Scientist: The target is phosphoglycerate mutase from Pseudonocardiaceae: MTIYLARHGQTAYNQTRRFQGQTEVPLDETGQRQAKELAVTVADLGLVALWSSPLTRARQTAEAVSAHIGVPIRFDPRLMETDTGVWTDRLYDELAAADPGAFHGWVSGAEDFGFDGGETYAEQGDRVMAALVEIERGPRPALVVCHGMVMRLALTRRAGAADAWSSSETIPNTAVIELPPAVQG

The starting minibinder is: MRRIYERPRRLSDDLLEFVFDAKKYPEEIRRWMARQLRSGRVHWLEVDRDPDNPDRLIIRVKLRPR

Predicted complex (target, then binder):
């Protein structure tokens, strides 16, 4: 049985190319509409469980789904987006100009990249996969409302999905993917 | 200040249940949830709505192991 991952709806920071990190930026009007559309899209998947990052943009997206399909939401902090530390709230272009070496490190998408005052992508990947493994042991089909980097890390850890998306390529808001099953050694 | 939830109920050693009036305290509930999730004590938090009373919000808190 399947786990689906979905990216939250649009926020103002998505539109302005600003690091959101673990801020509580809410869905904008487009994001609210996207959340309602996501609810309709996933309604026929037979979902019996709904998990979400507790960050406001993910919570609001999951609330629209929950209202439509009548499944309670479980919020798990391990599903949160990257703690981007001192880069939080900063514009991409500002950081590229101020510290081009660090910015190019971010663009590379390597798991050992880390945000000063925040976390590394390896640390985020570890906590994300711990949550997803636990979710796989429970009721399925399940939907997990989360974030772009959460989805990238999960795909990479499960399938070596270097051919899916680079760190600079945008995963569409409310995009839905299936999490590949764990590979038994 | 008065609590914004009805008498809490312990469902197990590590699972608590709180019932809120979401119409009366919508912002307070959000702040309460944020405090729980930032406390370091919460493994996950479940939000359920009573289908017979949509103003009634049921929140279950799964505590982390000690």
């Amino acid at each position: 049985m399947t786990i689906y991952l979905a990216r939250h709806g649009q926020t103002a920071y998505n539109q302005t190319r600003r690091f959101q990190g673990q801020t509580e930026v809410p869905l904008d009007e487009t994001g609210q509409r996207q959340a309602k559309e996501l609810a309709v899209t996933v309604a026929d998947l037979g979902l019996v469980a709904l998990w979400s990052s507790p960050l406001t943009r993910a919570r609001q997206t999951a609330e629209a789904v929950s209202a439509h399909i009548g499944v309670p939401i479980r919020f798990d902090p391990r599903l949160m987006e990257t703690d981007t530390g001192v880069w939080t709230d900063r514009l991409y272009d500002e950081l590229a100009a101020a510290d081009p070496g660090a910015f190019h490190g971010w663009v590379s998408g390597a798991e050992d990249f880390g945000f000063d005052g925040g976390e590394t992508y390896a640390e985020q990947g570890d906590r994300v996969m711990a949550a997803l493994v636990e979710i796989e042991r429970g009721p399925r089909p399940a939907l997990v409302v989360c974030h772009g980097m959460v989805m990238r890390l999960a795909l990479t850890r499960r399938a070596g999905a270097a051919d899916a998306w680079s760190s600079s390529e945008t995963i569409p808001n409310t995009a839905v993917i299936e999490l590949p099953p764990a590979v038994q050694g | 200040m008065r609590r914004i939830y009805e008498r809490p109920r312990r469902l197990s050693d590590d699972l608590l249940e709180f019932v809120f009036d979401a119409k009366k305290y919508p912002e307070e509930i959000r702040r309460w949830m944020a405090r729980q999730l930032r406390s370091g004590r919460v493994h996950w938090l479940e939000v359920d709505r009573d289908p017979d009373n949509p103003d009634r919000l049921i929140i279950r808190v799964k505590l982390r192991p000690r």

Colleague: The structures and outcomes here are all predictions, with no measured affinities behind them.

Scientist: What happens with valine in place of the binder's Asp48, a strand residue that rests against the target's Pro72?

Colleague: Computed binding goes down, and the variant has no reliable placement on the target. Valine might seem a natural partner for a proline ring, so the contacts don't explain the loss.

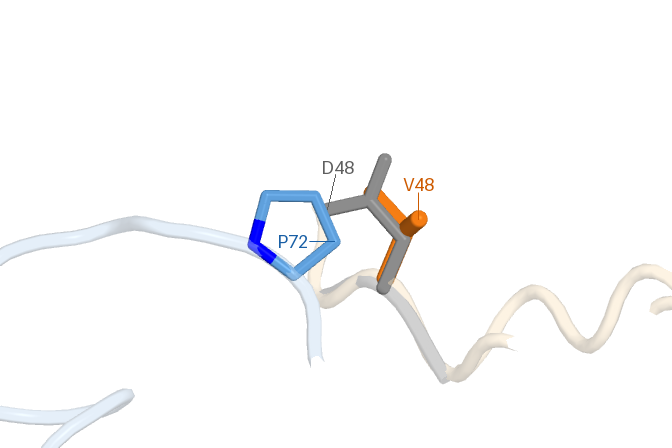
Valine in place of Asp48, overlaid on the reference pose near the target's Pro72, with the old side chain gray, the new one orange and the target blue. The close-ups each come from a single predicted structure, whose polar contacts are dashed; only those that persist from model to model count as bonds in the text.

Scientist: On the same strand, His43 touches the target's Glu134 and hydrogen-bonds to it. What about valine in its place?

Colleague: That comes out behind in the prediction, and its docking is uncertain. Valine's side chain cannot form hydrogen bonds, though its branched shape could matter as much.

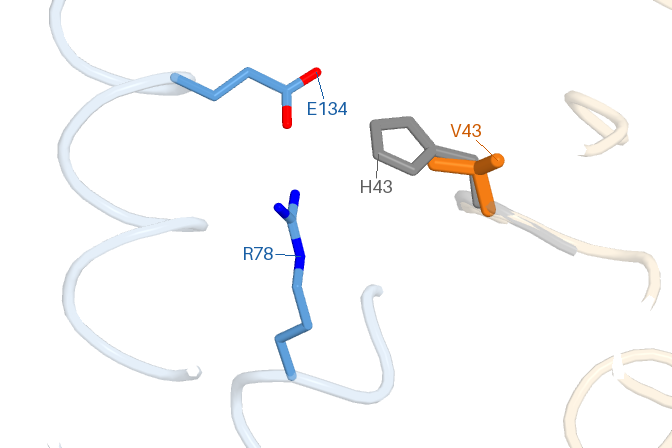
Valine in place of His43, overlaid on the reference pose, with the target's Arg78 and Glu134.

Scientist: Suppose we combine glutamate in place of His43, glycine in place of Trp44 and aspartate in place of Glu46. On the target, His43 meets Glu134, Trp44 lies against Trp51 and Arg74, and Glu46 touches Pro72 and forms a salt bridge with Arg74.

Colleague: Predicted binding is weaker, and no convincing complex emerges. Losing the aromatic ring, shortening the acid or bringing like charges together could each contribute.

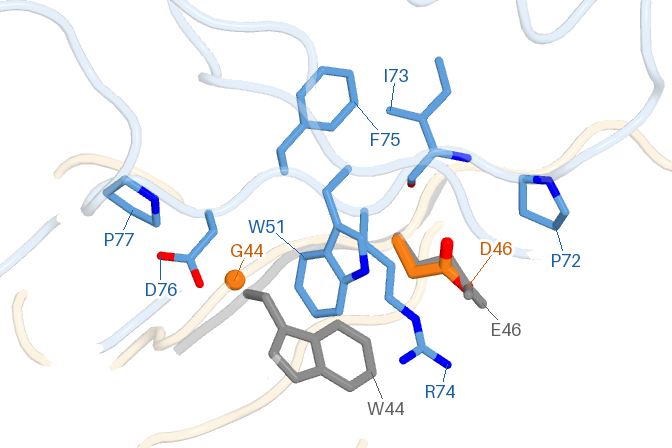
Glycine in place of Trp44 and aspartate in place of Glu46, overlaid on the reference pose, with the target's Trp51 and Pro72 through Pro77.

Scientist: And just glutamine in place of Glu46, the partner of the target's Arg74?

Colleague: Computed binding is about level, so the reference stays. The binder sits differently, however, with Gln46 against the target's Pro172 and Ala175 and hydrogen-bonded to the backbone of Asn173. The salt bridge may help specify where the binder docks.

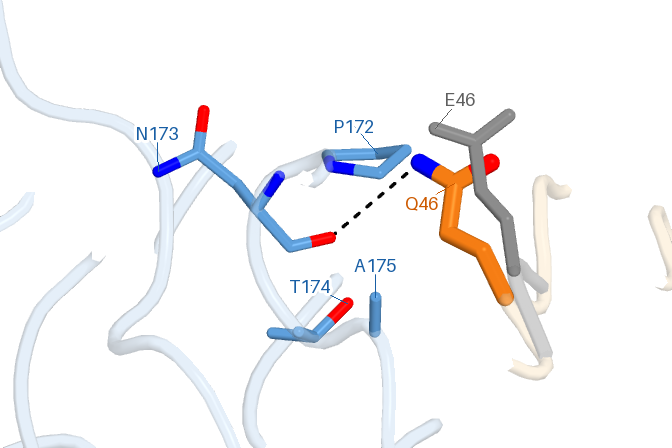
Glutamine in place of Glu46, with the reference binder overlaid on the variant's pose beside the target's Pro172 through Ala175.

Scientist: What does asparagine in place of Trp44 do, where the ring meets the target's Trp51 and Arg74?

Colleague: The modelled interface deteriorates, leaving the binder's position in doubt. A small amide probably cannot replace the broad surface that tryptophan offers to aromatic and arginine side chains.

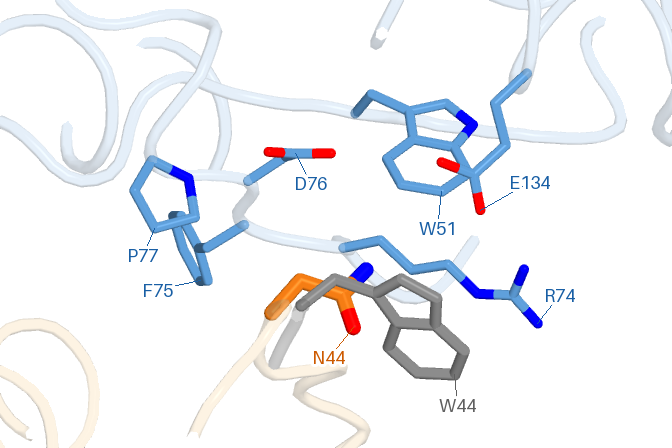
Asparagine in place of Trp44, overlaid on the reference pose, with target residues including Trp51 and Arg74.

Scientist: How about glutamate in place of His43 alone, at the hydrogen bond to the target's Glu134?

Colleague: It is computed to be unfavorable, with no dependable docking. Repulsion between the two acids is a plausible cause.

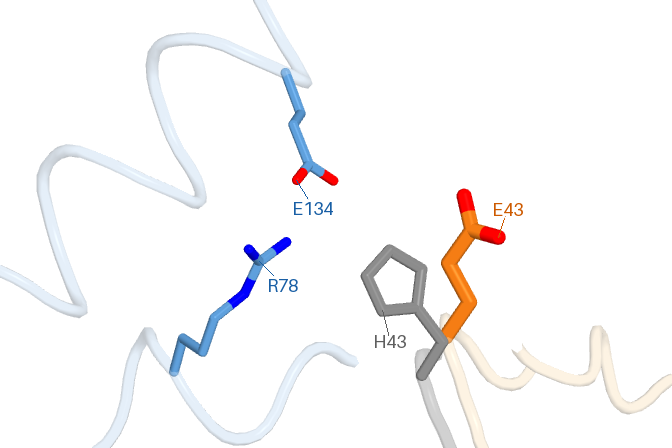
Glutamate in place of His43, with the target's Arg78 and Glu134.

Scientist: In the binder's helix, Arg38 forms a salt bridge with the target's Glu24. What if proline takes its place?

Colleague: Predicted binding is stronger, and this variant becomes the reference. Pro38 makes no lasting contact, while the binder's Trp44 now also touches the target's Asp76. Proline often disturbs a helix and may shift how the binder sits, but the contacts don't clearly explain the gain.

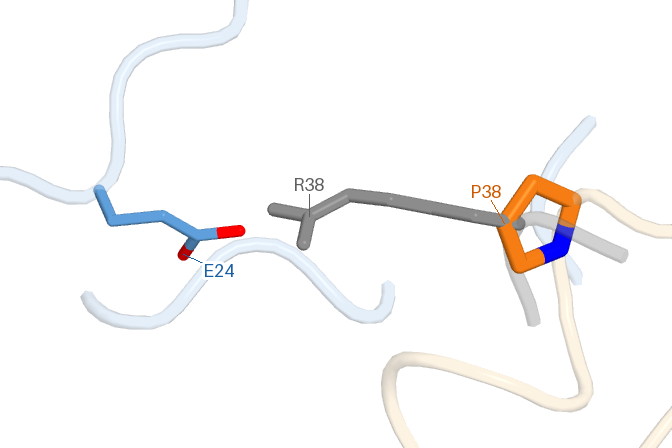
Proline in place of Arg38, with the target's Glu24.

Scientist: From there, how does arginine fare in place of His43, which still hydrogen-bonds to the target's Glu134?

Colleague: It comes out behind in the prediction. Arg43 forms a salt bridge with Glu134 but also approaches the target's Arg78. That like charge, or the extra bulk, may outweigh the attraction.

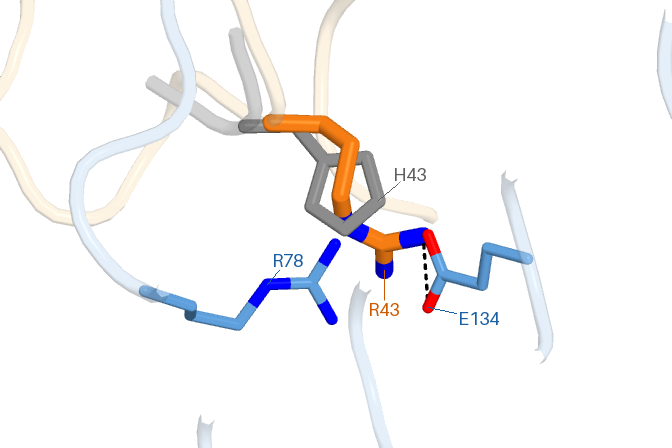
Arginine in place of His43, with the target's Arg78 and Glu134.

Scientist: Take arginine in place of His43 again, with leucine in place of Gln36 in the helix and arginine in place of Lys62 on another strand. Neither Gln36 nor Lys62 consistently touches the target.

Colleague: Computed binding goes down sharply, and the complex is poorly defined. Arg43 is already unfavorable alone, and any further harm can't be apportioned between the other two mutations.

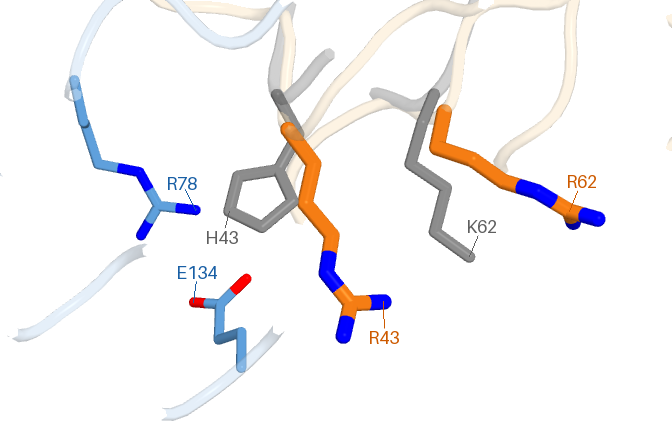
Arginine in place of both His43 and Lys62, overlaid on the reference pose, with the target's Arg78 and Glu134.

Scientist: What about glutamate in place of Met33, a helix residue leaning on the target's Phe75?

Colleague: The modelled interface improves, and Glu33 joins Pro38 in the reference. It forms a salt bridge with the target's Arg59. The binder's Arg30 lies near that arginine from the start, so an acid probably suits this cluster of positive charge.

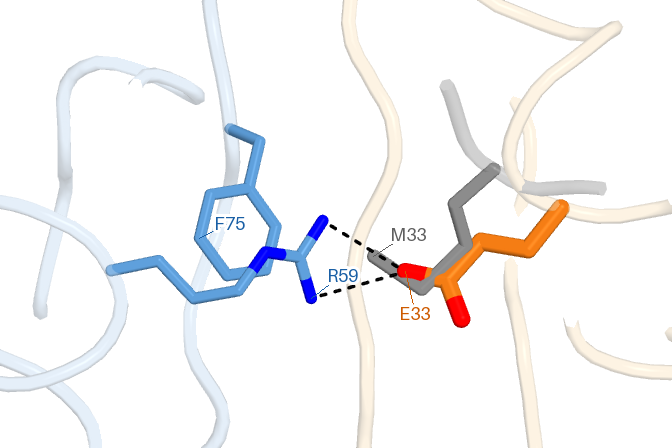
Glutamate in place of Met33, with the target's Arg59 and Phe75.

Scientist: And proline in place of Asp48, the strand residue against the target's Pro72?

Colleague: Predicted binding is much weaker, with no trustworthy pose. Next door, the binder's Val47 pairs backbone to backbone with the target's Ile73. Proline restricts the backbone and lacks an amide hydrogen, so it may distort that stretch of strand.

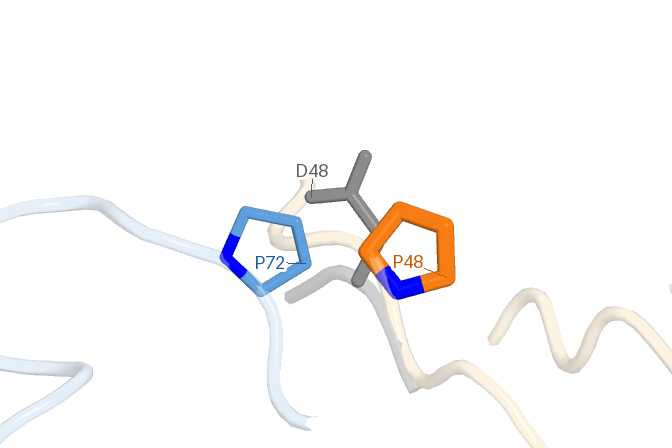
Proline in place of Asp48, with the target's Pro72.

Scientist: Consider arginine in place of Lys23, glycine in place of His43 and arginine in place of Pro65. His43 contacts the target's Glu134, while the other two sit in loops with no regular target partner.

Colleague: Computed binding is essentially unchanged, and the reference stays. Neither arginine engages the target, and Gly43 only grazes its Phe75, Asp76 and Pro77. The histidine's hydrogen bond appears dispensable, at least in this combination.

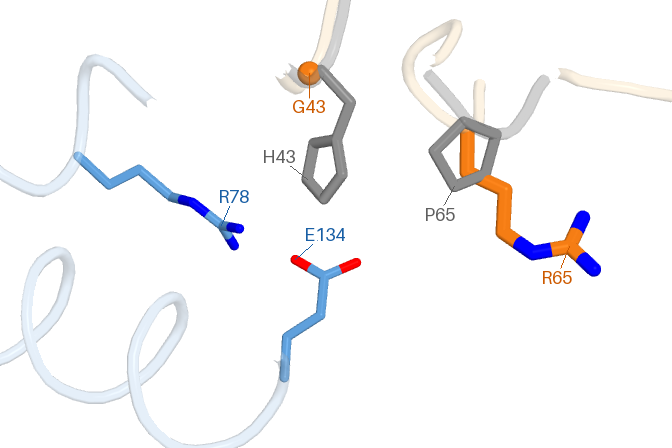
Glycine in place of His43 and arginine in place of Pro65, with the target's Arg78 and Glu134.

Scientist: What of methionine in place of Glu33, histidine in place of Leu37 and glutamate in place of Leu45? On the target, Glu33 pairs with Arg59, Leu37 reaches from the helix to Pro54 and Pro77, and Leu45 makes a backbone hydrogen bond with Phe75.

Colleague: The modelled interface deteriorates badly, and the binder has no clear placement. The variant removes a salt bridge, puts a polar ring by a nonpolar patch and adds charge to the pairing strand. Any of these could be responsible.

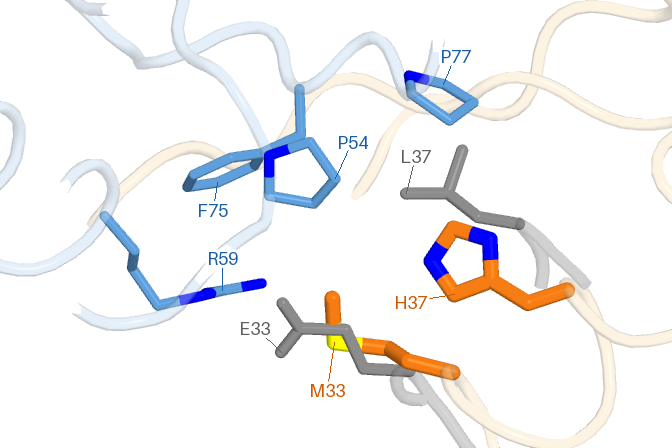
Histidine in place of Leu37 and methionine in place of Glu33, overlaid on the reference pose, with the target's Pro54, Arg59, Phe75 and Pro77.

Scientist: The binder's Val47 bonds to the backbone of the target's Ile73 and nestles against Phe75. How does methionine do in its place?

Colleague: It comes out far behind in the prediction. Met47 keeps the same contacts, so they don't explain the drop. Perhaps compact, beta-branched valine supports the strand and fits the space better than a long, flexible chain.

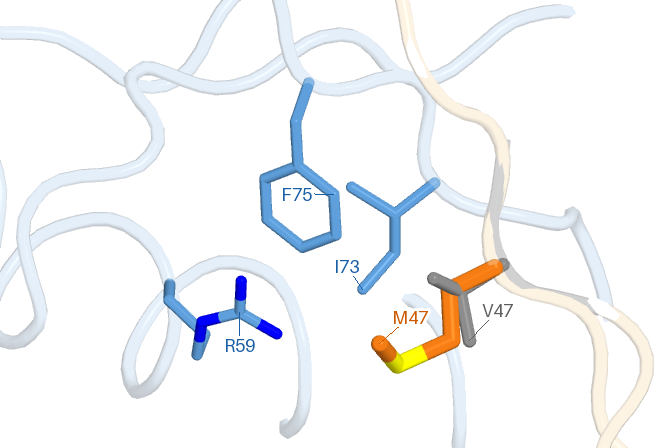
Methionine in place of Val47, with the target's Arg59, Ile73 and Phe75.

Scientist: Now take arginine in place of Lys23, arginine in place of Pro38 and glycine in place of His43. Of these, only His43 holds a target contact, with Glu134.

Colleague: Computed binding goes up, and all three mutations enter the reference. Gly43 just brushes the target's Phe75, Asp76 and Pro77, and neither arginine has a persistent partner, so the earlier bridge to the target's Glu24 doesn't return. Restoring a helix-friendly residue at 38 may help in this setting, but no mutation is isolated and the contacts leave the gain unexplained.

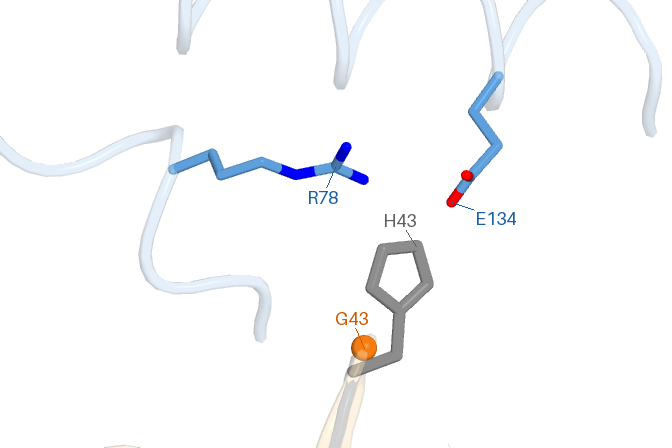
Glycine in place of His43, with the target's Arg78 and Glu134.

Scientist: What happens with arginine in place of Leu45, whose backbone bonds to the target's Phe75?

Colleague: That is computed to be strongly unfavorable, and no credible docking remains. Arginine could make the same backbone bond, which suggests the side chain matters too. A charge may be poorly tolerated near the target's Pro54 and Phe75.

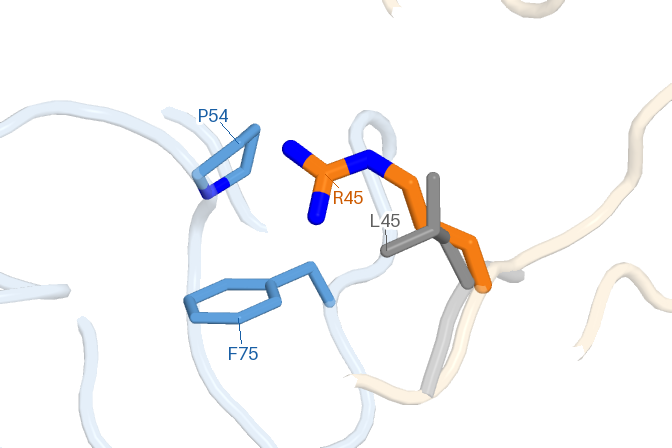
Arginine in place of Leu45, with the target's Pro54 and Phe75.

Scientist: And phenylalanine in place of Leu37, which now lies against the target's Pro54, Phe75 and Pro77?

Colleague: Predicted binding hardly moves, so the reference keeps leucine. Phe37 touches Phe75 and Pro77 but loses Pro54. This patch seems to accept a larger nonpolar group without rewarding it.

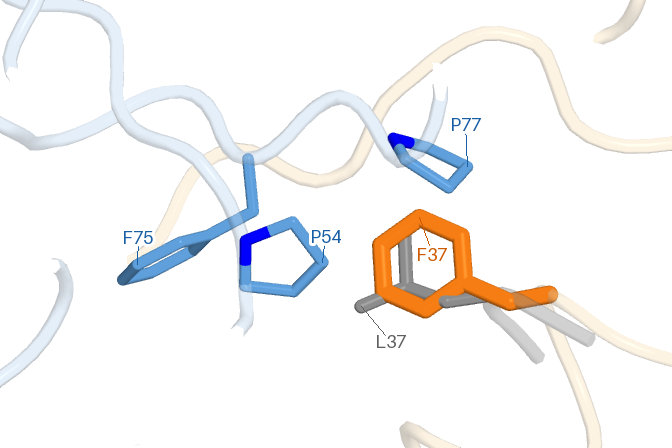
Phenylalanine in place of Leu37, with the target's Pro54, Phe75 and Pro77.

Scientist: Suppose arginine in place of Leu45 comes with glutamate in place of Asp48 and glutamine in place of Arg64. The first two positions meet the target's Phe75 and Pro72, respectively, and Arg64 sits in a loop near the target's Arg78.

Colleague: Computed binding goes down steeply, with the pose unresolved. Arg45 is very unfavorable alone and could account for this, masking any benefit from removing the like charge at 64.

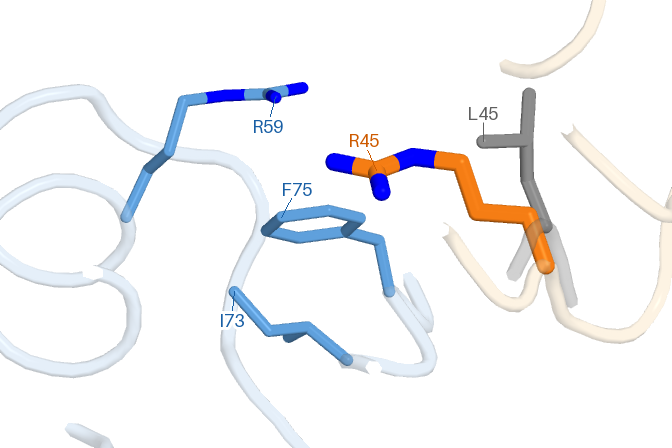
Arginine in place of Leu45, overlaid on the reference pose, with the target's Arg59, Ile73 and Phe75.

Scientist: Which design is best overall?

Colleague: The one with arginine in place of Lys23, glutamate in place of Met33 and glycine in place of His43, with Arg38 restored. Its predicted binding is far stronger than the starting design's, and its interface is modelled with confidence. Its sequence is: MRRIYERPRRLSDDLLEFVFDARKYPEEIRRWEARQLRSGRVGWLEVDRDPDNPDRLIIRVKLRPR

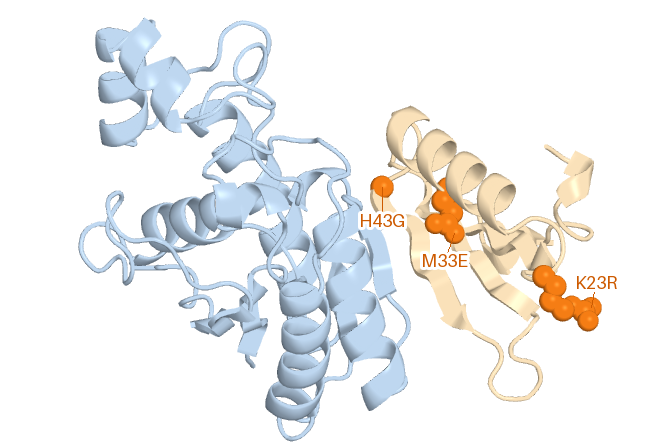
The whole final complex, with the target pale blue, the binder pale orange and the changed residues Arg23, Glu33 and Gly43 as orange spheres.

Scientist: So what does this target want from a binder?

Colleague: The predictions favor a binder strand paired with the target's Ile73 and Phe75 through the backbones of Val47 and Leu45. Along it, they favor compact valine at 47, nonpolar leucine at 45, a large aromatic at 44 against the target's Trp51 and Arg74, and glutamate at 46 to pair with that arginine. At 48, aspartate does better than valine or proline. From the helix, they favor a nonpolar residue at 37 over the target's Phe75 and Pro77, and an acid at 33 facing its Arg59.

Position 43, near the target's oppositely charged Arg78 and Glu134, accepts histidine, or glycine in the combinations tried, while valine, glutamate and arginine all fall behind. Above all, the predictions argue against putting a charge at 45, methionine at 47 or proline at 48 on the pairing strand.